# Nanobody substitutions against an acylphosphatase-like protein

Target, an acylphosphatase-like domain-containing protein from a marine metagenome: MSKITRFVVKGHVQGVGFRWATREQALQRGLCGWVQNCSDGSVEVLAKGAENTLSSFKTWLWQGPSGSRVSEIHVTLKEEESVADTFYIR

Starting nanobody, numbered sequentially rather than by an antibody scheme: QVQLVESGGGLVQTGGSLRLSCAASGRTSLIYSMGWFRQAPGKEREFVSSIDSGNDKTFYANSVKGRFTISRDNAKNTVYLQMNSLKAEDTAVYYCAAALEVIITRRGRSGFQYWGQGTQVTVSS

Predicted starting complex, target first:
Amino acid sequence: MSKITRFVVKGHVQGVGFRWATREQALQRGLCGWVQNCSDGSVEVLAKGAENTLSSFKTWLWQGPSGSRVSEIHVTLKEEESVADTFYIR
Amino acid sequence: QVQLVESGGGLVQTGGSLRLSCAASGRTSLIYSMGWFRQAPGKEREFVSSIDSGNDKTFYANSVKGRFTISRDNAKNTVYLQMNSLKAEDTAVYYCAAALEVIITRRGRSGFQYWGQGTQVTVSS
Repeated sequence: MSKITRFVVKGHVQGVGFRWATREQALQRGLCGWVQNCSDGSVEVLAKGAENTLSSFKTWLWQGPSGSRVSEIHVTLKEEESVADTFYIR
Repeated sequence: QVQLVESGGGLVQTGGSLRLSCAASGRTSLIYSMGWFRQAPGKEREFVSSIDSGNDKTFYANSVKGRFTISRDNAKNTVYLQMNSLKAEDTAVYYCAAALEVIITRRGRSGFQYWGQGTQVTVSS
């Protein structure tokens, strides 16, 4: 069953290739959605896919790309939201 | 909009077992995590265990690992805490909790917004 999950990733996560790495990891897993930088320095991710896939993706978000340092992740389930058929940077 | 009702507390001797139940009702489809906290007299409330929705990933405080097991019945929106090898130190009011948004840090998990009324567990020697 597909789920839609919002992740807000906090730490030293902008300017370190986080969005590009996130897109690569999401595409490898067949996840749909998007990633963006936020004005407060966080990275926001919306991802749609199977729950086990989203769980492994969350584990990767904790690691992040080389040069990043993740301090917190805020996780919220979403019931209804339009999601593109791909994963893109916005 | 989430209601939580605990049951299963009671008096038990050291080394004994109890099983706590927590039934969730209301808008349960958005619950990301359910779990248990406890508060002994004169102490701060502390995390005991939680279970995430979906893959049923579980988390335990070090003081209860190997003795307590959390599980979930999605069809009934109910979470269970099997407590084995009980010690006097386990005496506390146990609270069921639910989180719609979970905040994960290196120190642990927070963001539990909904709470039950608590059920007393008393372990006597």

All structures and outcomes here came from computational prediction, and none was measured in the lab.

## R27P

The first candidate, R27P in CDR1, was predicted to leave binding about the same. R27 had formed a salt bridge with E79, on a loop of the target, whereas proline made no lasting contact. Meanwhile, the nanobody's E101 gained packing against target H74 and T76. Either the salt bridge was worth little, as is common for exposed ion pairs, or the new packing offset its loss. The starting design remained the parent, the best design so far and the base for the next substitution.

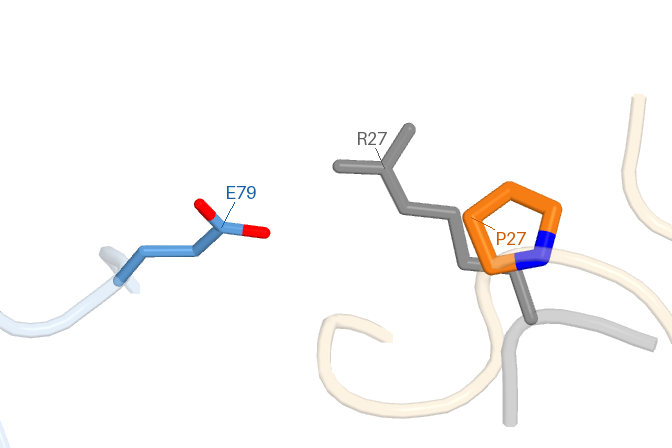
R27P beside target E79, with the old side chain in gray, the new one in orange and target residues in blue. Dashes in these pictures mark polar contacts in a single prediction; the description keeps to bonds found in a majority of the models.

## I103N

I103N, in CDR3, made a far poorer predicted binder and was dropped. I103 had rested against H74 on a target strand, and with asparagine the complex could no longer be modelled with confidence. The nanobody residues on either side, V102 and I104, hydrogen-bonded to that strand backbone to backbone, much as strands pair in a β-sheet. Isoleucine favors this extended shape and offers a nonpolar surface to the histidine ring. Asparagine does both poorly, which may have unsettled the pairing.

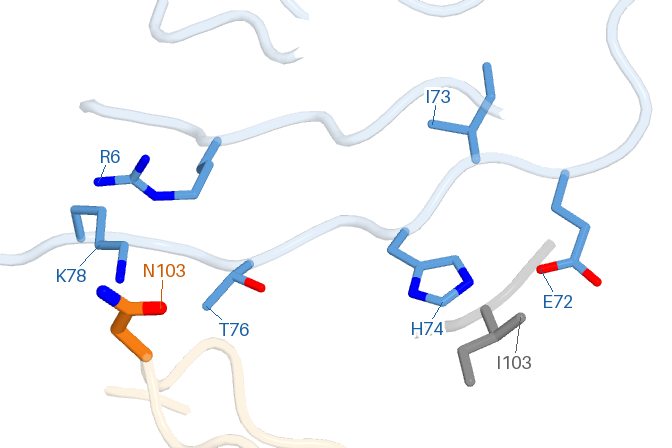
I103N overlaid on the parent's pose, with target R6, E72, I73, H74, T76 and K78.

## R106Y

Substituting R106Y in CDR3 had no appreciable effect on predicted binding. The arginine had only grazed target W62 and S71, and tyrosine did the same, so little was gained or given up at this position. The nanobody's E101 again picked up packing against target H74 and T76, with no net benefit. The parent was unchanged.

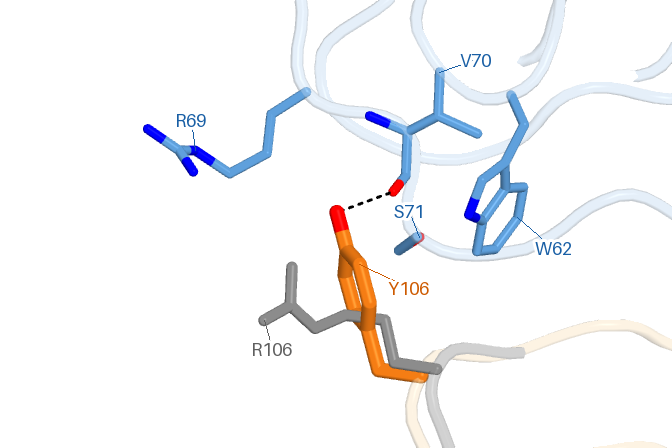
R106Y with target W62, R69, V70 and S71.

## E101L

The CDR3 substitution E101L was predicted to diminish binding. Glutamate had hydrogen-bonded to target H74, while leucine, which has no polar side-chain atoms, lay against T76 instead. Histidine and threonine present a fairly polar surface, so a purely hydrocarbon side chain was probably a worse match for this part of the strand. E101 stayed.

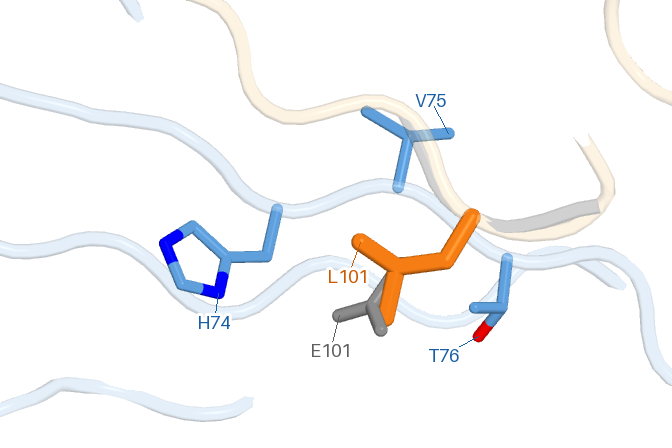
E101L with target H74, V75 and T76.

## Y32R

With Y32R in CDR1, the candidate was a much poorer predicted binder. Y32 had done two jobs, packing against V75 and L77 on the target strand and hydrogen-bonding to K58 on the neighboring helix. The arginine variant yielded no reliable binding geometry, so its contacts could not be read. A likely explanation is that it put a positive charge beside both a lysine and a hydrophobic patch. It was discarded.

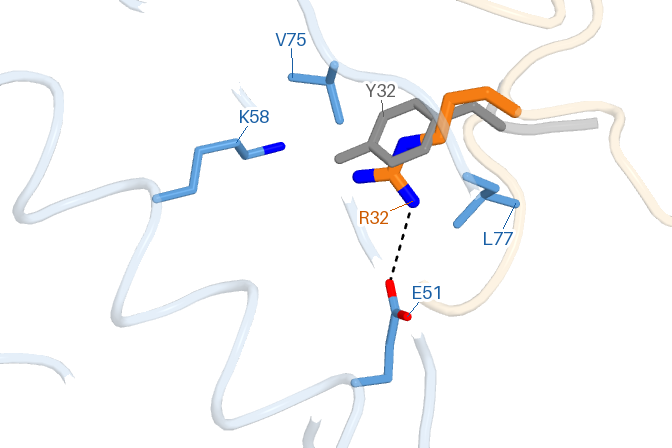
Y32R with target E51, K58, V75 and L77.

## N55G

N55G, in CDR2, was predicted to boost binding. The nanobody's asparagine had only brushed the target's S55, a helix residue, and glycine had no persistent contact at all. Elsewhere, the nanobody's E101 gained packing on target T76, but similar packing had already appeared in candidates that did not improve. The contacts therefore did not explain the gain well. Glycine may have relieved slight crowding against the helix or let the loop turn more comfortably. This candidate became the parent.

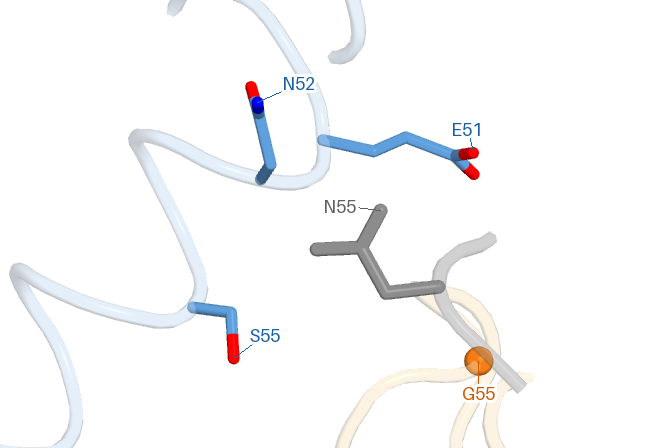
N55G with target E51, N52 and S55.

## R106F

R106F was predicted to diminish binding sharply. In the N55G parent, this CDR3 arginine packed against target W62 and donated a hydrogen bond to the backbone of V70. With phenylalanine, no dependable placement of the nanobody emerged.

Losing a hydrogen-bond donor is a plausible cause, but tyrosine had been tolerated here, so an aromatic ring was not harmful in every setting. Tyrosine keeps a polar hydroxyl, and it had also been tried in a parent where R106 hardly engaged the target. Either difference could have mattered. R106 was retained.

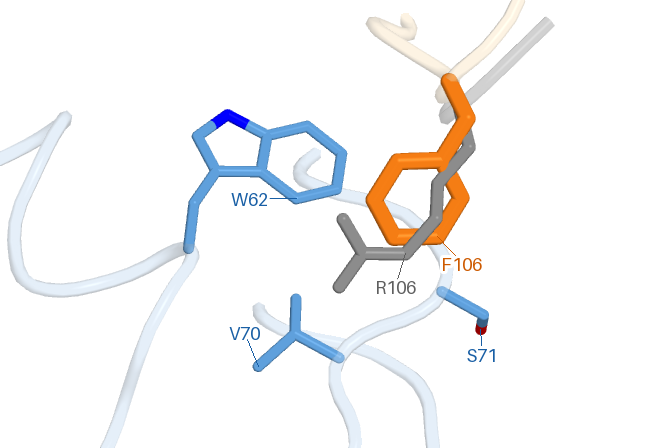
R106F with target W62, V70 and S71.

## D56G

Predicted binding was essentially unchanged by D56G in CDR2. Neither aspartate nor glycine stayed in contact with the target, and although the nanobody's I104 gained packing against target K58, no advantage followed. The benefit of glycine at position 55 did not extend to its neighbor, and the N55G parent was kept.

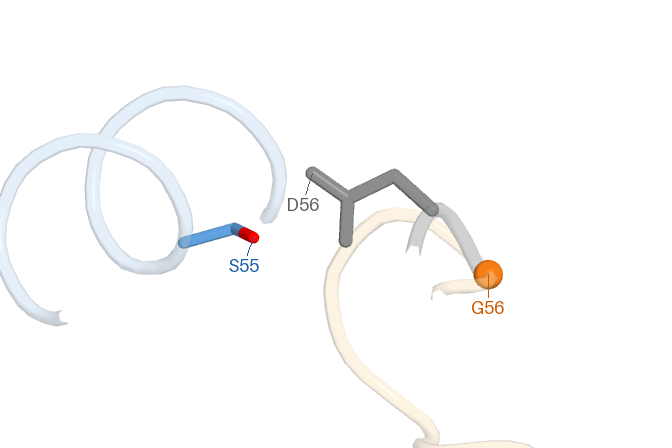
D56G near target S55.

## E101T

The E101T candidate was about as good a predicted binder as its parent. Glutamate had hydrogen-bonded to target H74 and packed against T76. The shorter threonine hydrogen-bonded to T76 instead, and the nanobody's V102 gained packing on target V75. Taken with the leucine result, this suggested that position 101 benefited from a polar group but did not need a negative charge or H74 as its partner. E101T was not carried forward.

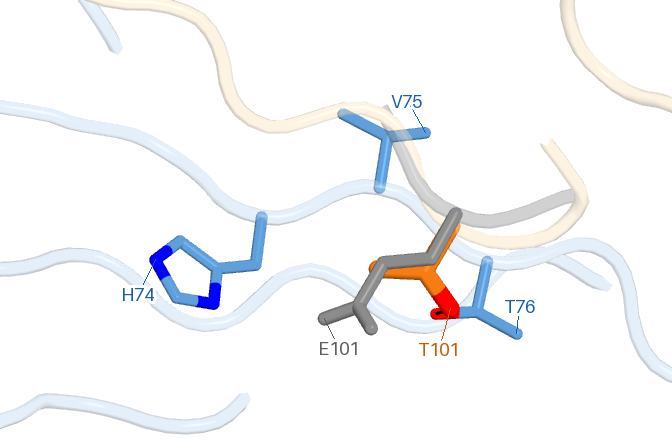
E101T with target H74, V75 and T76.

## I104Y

I104Y, in CDR3, produced a better predicted binder. Isoleucine had packed on target W62 and made a backbone-to-backbone hydrogen bond with I73. Tyrosine preserved both, added packing against K58 and V75, and hydrogen-bonded to K58. The nanobody's R109 also no longer sat close to K58, which removed a potentially repulsive pairing of positive charges.

Tyrosine seemed well suited to this spot between helix and strand. Its broad ring can cover tryptophan, valine and the hydrocarbon stem of lysine, while its hydroxyl offers a polar partner. N55G/I104Y became the parent.

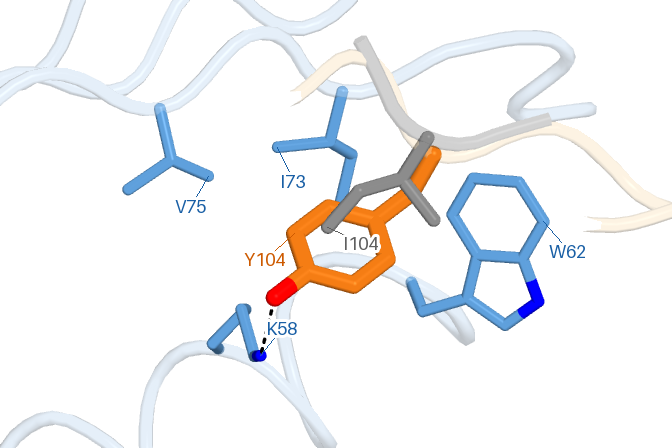
I104Y with target K58, W62, I73 and V75.

## Y32V

The CDR1 substitution Y32V was predicted to boost binding. Valine gave up the tyrosine's hydrogen bond to target K58, but kept the packing on V75 and L77 and extended it to T76. The nanobody's E101 lost its hydrogen bond to target H74 as well, so the gain came despite the loss of polar contacts.

A compact nonpolar side chain may simply have fitted the strand more closely, and unlike arginine it brought no charge to the patch. Because Y104 now hydrogen-bonded to target K58, the bond from Y32 may also have become dispensable, although valine was never tried without Y104. The parent was now N55G/I104Y/Y32V.

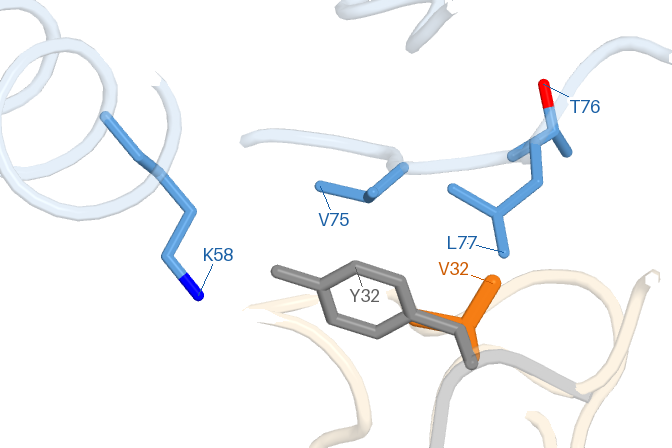
Y32V with target K58, V75, T76 and L77.

## L100E

L100E, in CDR3, gave a far poorer predicted binder, and L100 was kept. Leucine and glutamate each made only glancing contact with target V75, T76 and L77, and the nanobody's E101 even regained its hydrogen bond to H74. These contacts did not account for so large a drop. Leucine may have supported the shape of CDR3, or a charge may have been costly so near the hydrophobic patch and directly beside E101.

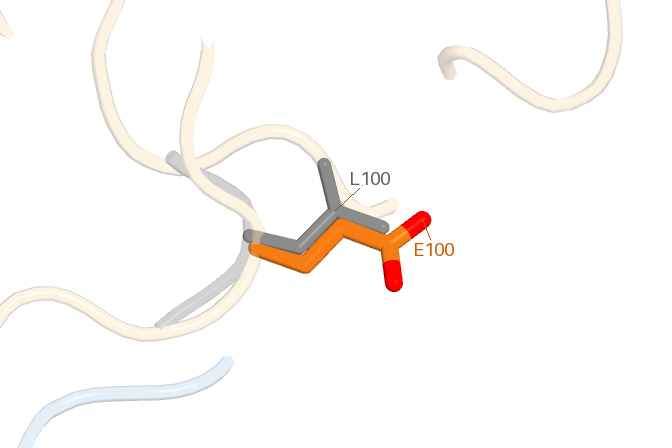
Close-up of L100E, with no target residue near enough to be drawn.

## D56G in the N55G/I104Y/Y32V parent

Tried in this newer background, D56G again made no real difference to predicted binding. Neither the old nor the new residue held a contact with the target. Similar results in two parents suggested that the aspartate contributed little, and the substitution was not adopted.

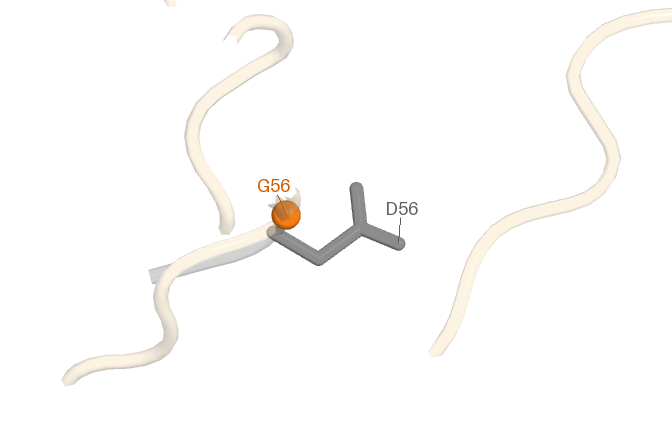
Close-up of D56G, with no target residue within drawing range.

## Y104Q

Y104Q was predicted to diminish binding greatly. Glutamine kept the backbone hydrogen bond with target I73 and the packing on W62, but lost the packing on K58 and V75 along with the hydrogen bond to K58. The nanobody's R109 was once more close to that lysine. Glutamine can form hydrogen bonds, but it lacks a broad nonpolar face and probably left the space between helix and strand poorly filled. Y104 remained.

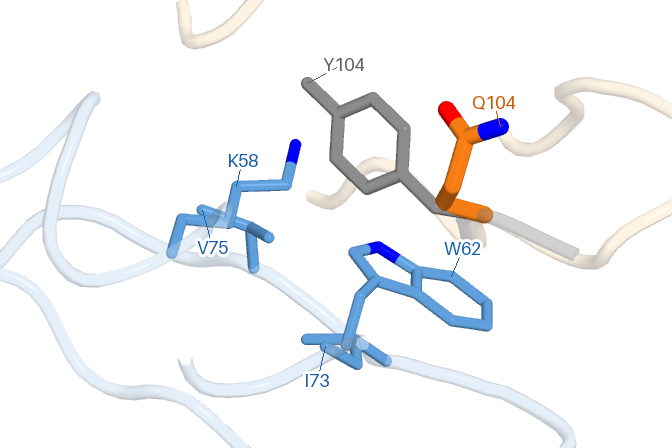
Y104Q with target K58, W62, I73 and V75.

## S53R

The candidate carrying S53R in CDR2 was a poorer predicted binder. Serine had made only marginal contact with target E51 and L77. Arginine reached E51 and formed a salt bridge, but also came near the target's positively charged K3. That repulsion, perhaps with the cost of fitting a long side chain here, appeared to outweigh the new ion pair. Serine was retained.

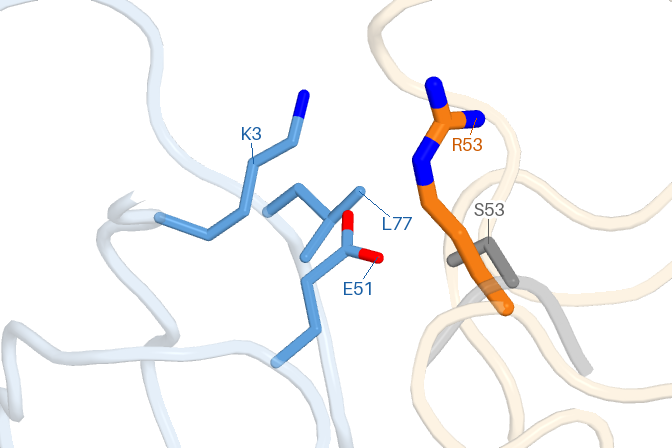
S53R with target K3, E51 and L77.

## I31T

Predicted binding diminished with I31T in CDR1. Isoleucine and threonine both only skimmed target L77, so the contacts offered no clear reason. One possibility is that the larger, nonpolar isoleucine helped position the nanobody's L30 and V32, which both packed on L77. The parent was unchanged.

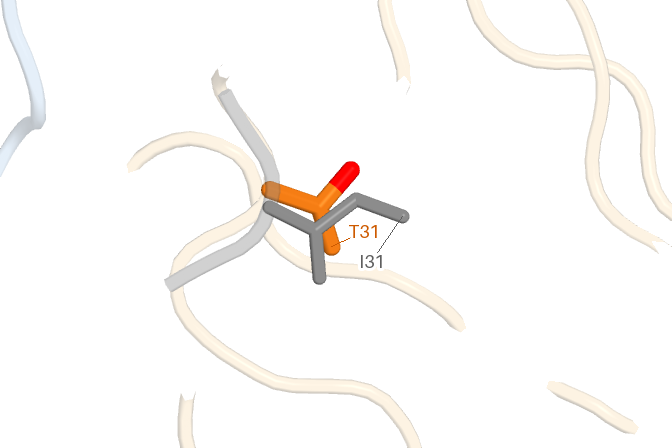
Close-up of I31T, with no target residue close enough to appear.

## Y104I

Reverting CDR3 with Y104I made a poorer predicted binder. Isoleucine packed on target K58 and W62 and kept the backbone bond with I73, but lost the V75 packing and the hydrogen bond to K58. The nanobody's R109 again approached K58, and the return of the hydrogen bond between its E101 and target H74 did not compensate. The drop was smaller than with glutamine, which suggested that nonpolar bulk supplied part of what this position needed. Tyrosine stayed.

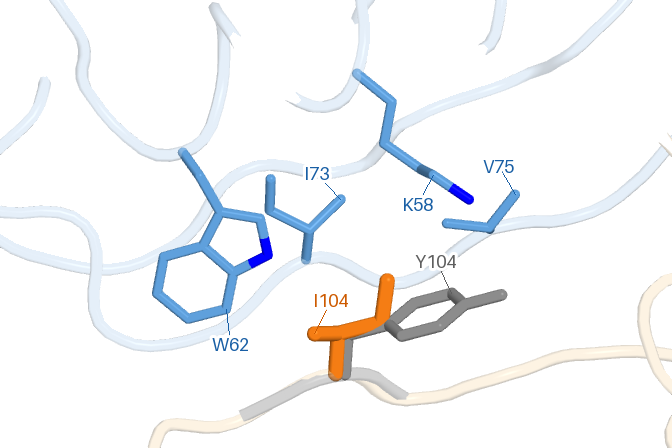
Y104I with target K58, W62, I73 and V75.

## The resulting design and what the target favored

The best design overall was Y32V/N55G/I104Y, a far better predicted binder than the starting nanobody, with a confidently modelled interface.

Its sequence was: QVQLVESGGGLVQTGGSLRLSCAASGRTSLIVSMGWFRQAPGKEREFVSSIDSGGDKTFYANSVKGRFTISRDNAKNTVYLQMNSLKAEDTAVYYCAAALEVIYTRRGRSGFQYWGQGTQVTVSS

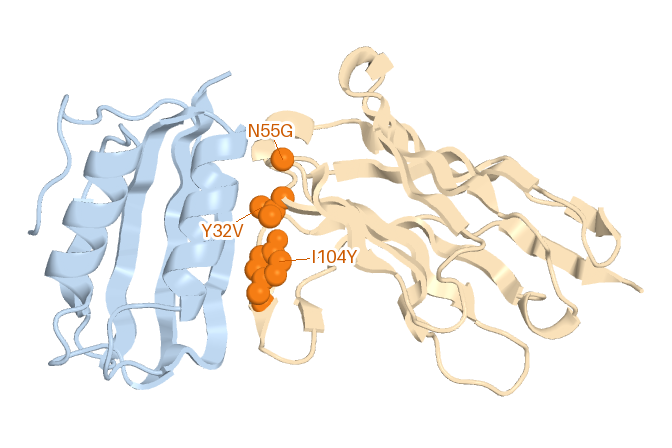
The whole final complex, with the target in pale blue, the nanobody in pale orange and the substituted positions Y32V, N55G and I104Y as orange spheres.

The predictions favored an extended CDR3 paired with the target strand, through backbone hydrogen bonds from V102 to target V75 and from Y104 to target I73. Along this stretch, they preferred a polar residue at 101, isoleucine over asparagine at 103 against target H74, and above all tyrosine at 104, covering target K58, W62 and V75. T105 packed on target E72, and R106 engaged W62 and the V70 backbone.

In CDR1, the predictions favored nonpolar residues, with a compact valine at 32 on target V75, T76 and L77, and isoleucine kept at 31. L30 also packed on L77, though it was never varied. The salt bridge from R27 to target E79 appeared optional. In CDR2, glycine was preferred at 55 and serine over arginine at 53, position 56 was tolerant, and the unvaried D52 paired with target K58.

The predictions disfavored positive charge near target K58 or K3, polar or charged replacements for the nanobody's I31, L100 and I103, glutamine at 104, and purely nonpolar side chains at 101 and 106. Overall, this target's modelled preference was for a paired backbone and close nonpolar packing, with polar groups placed where they had a partner and no like charge nearby.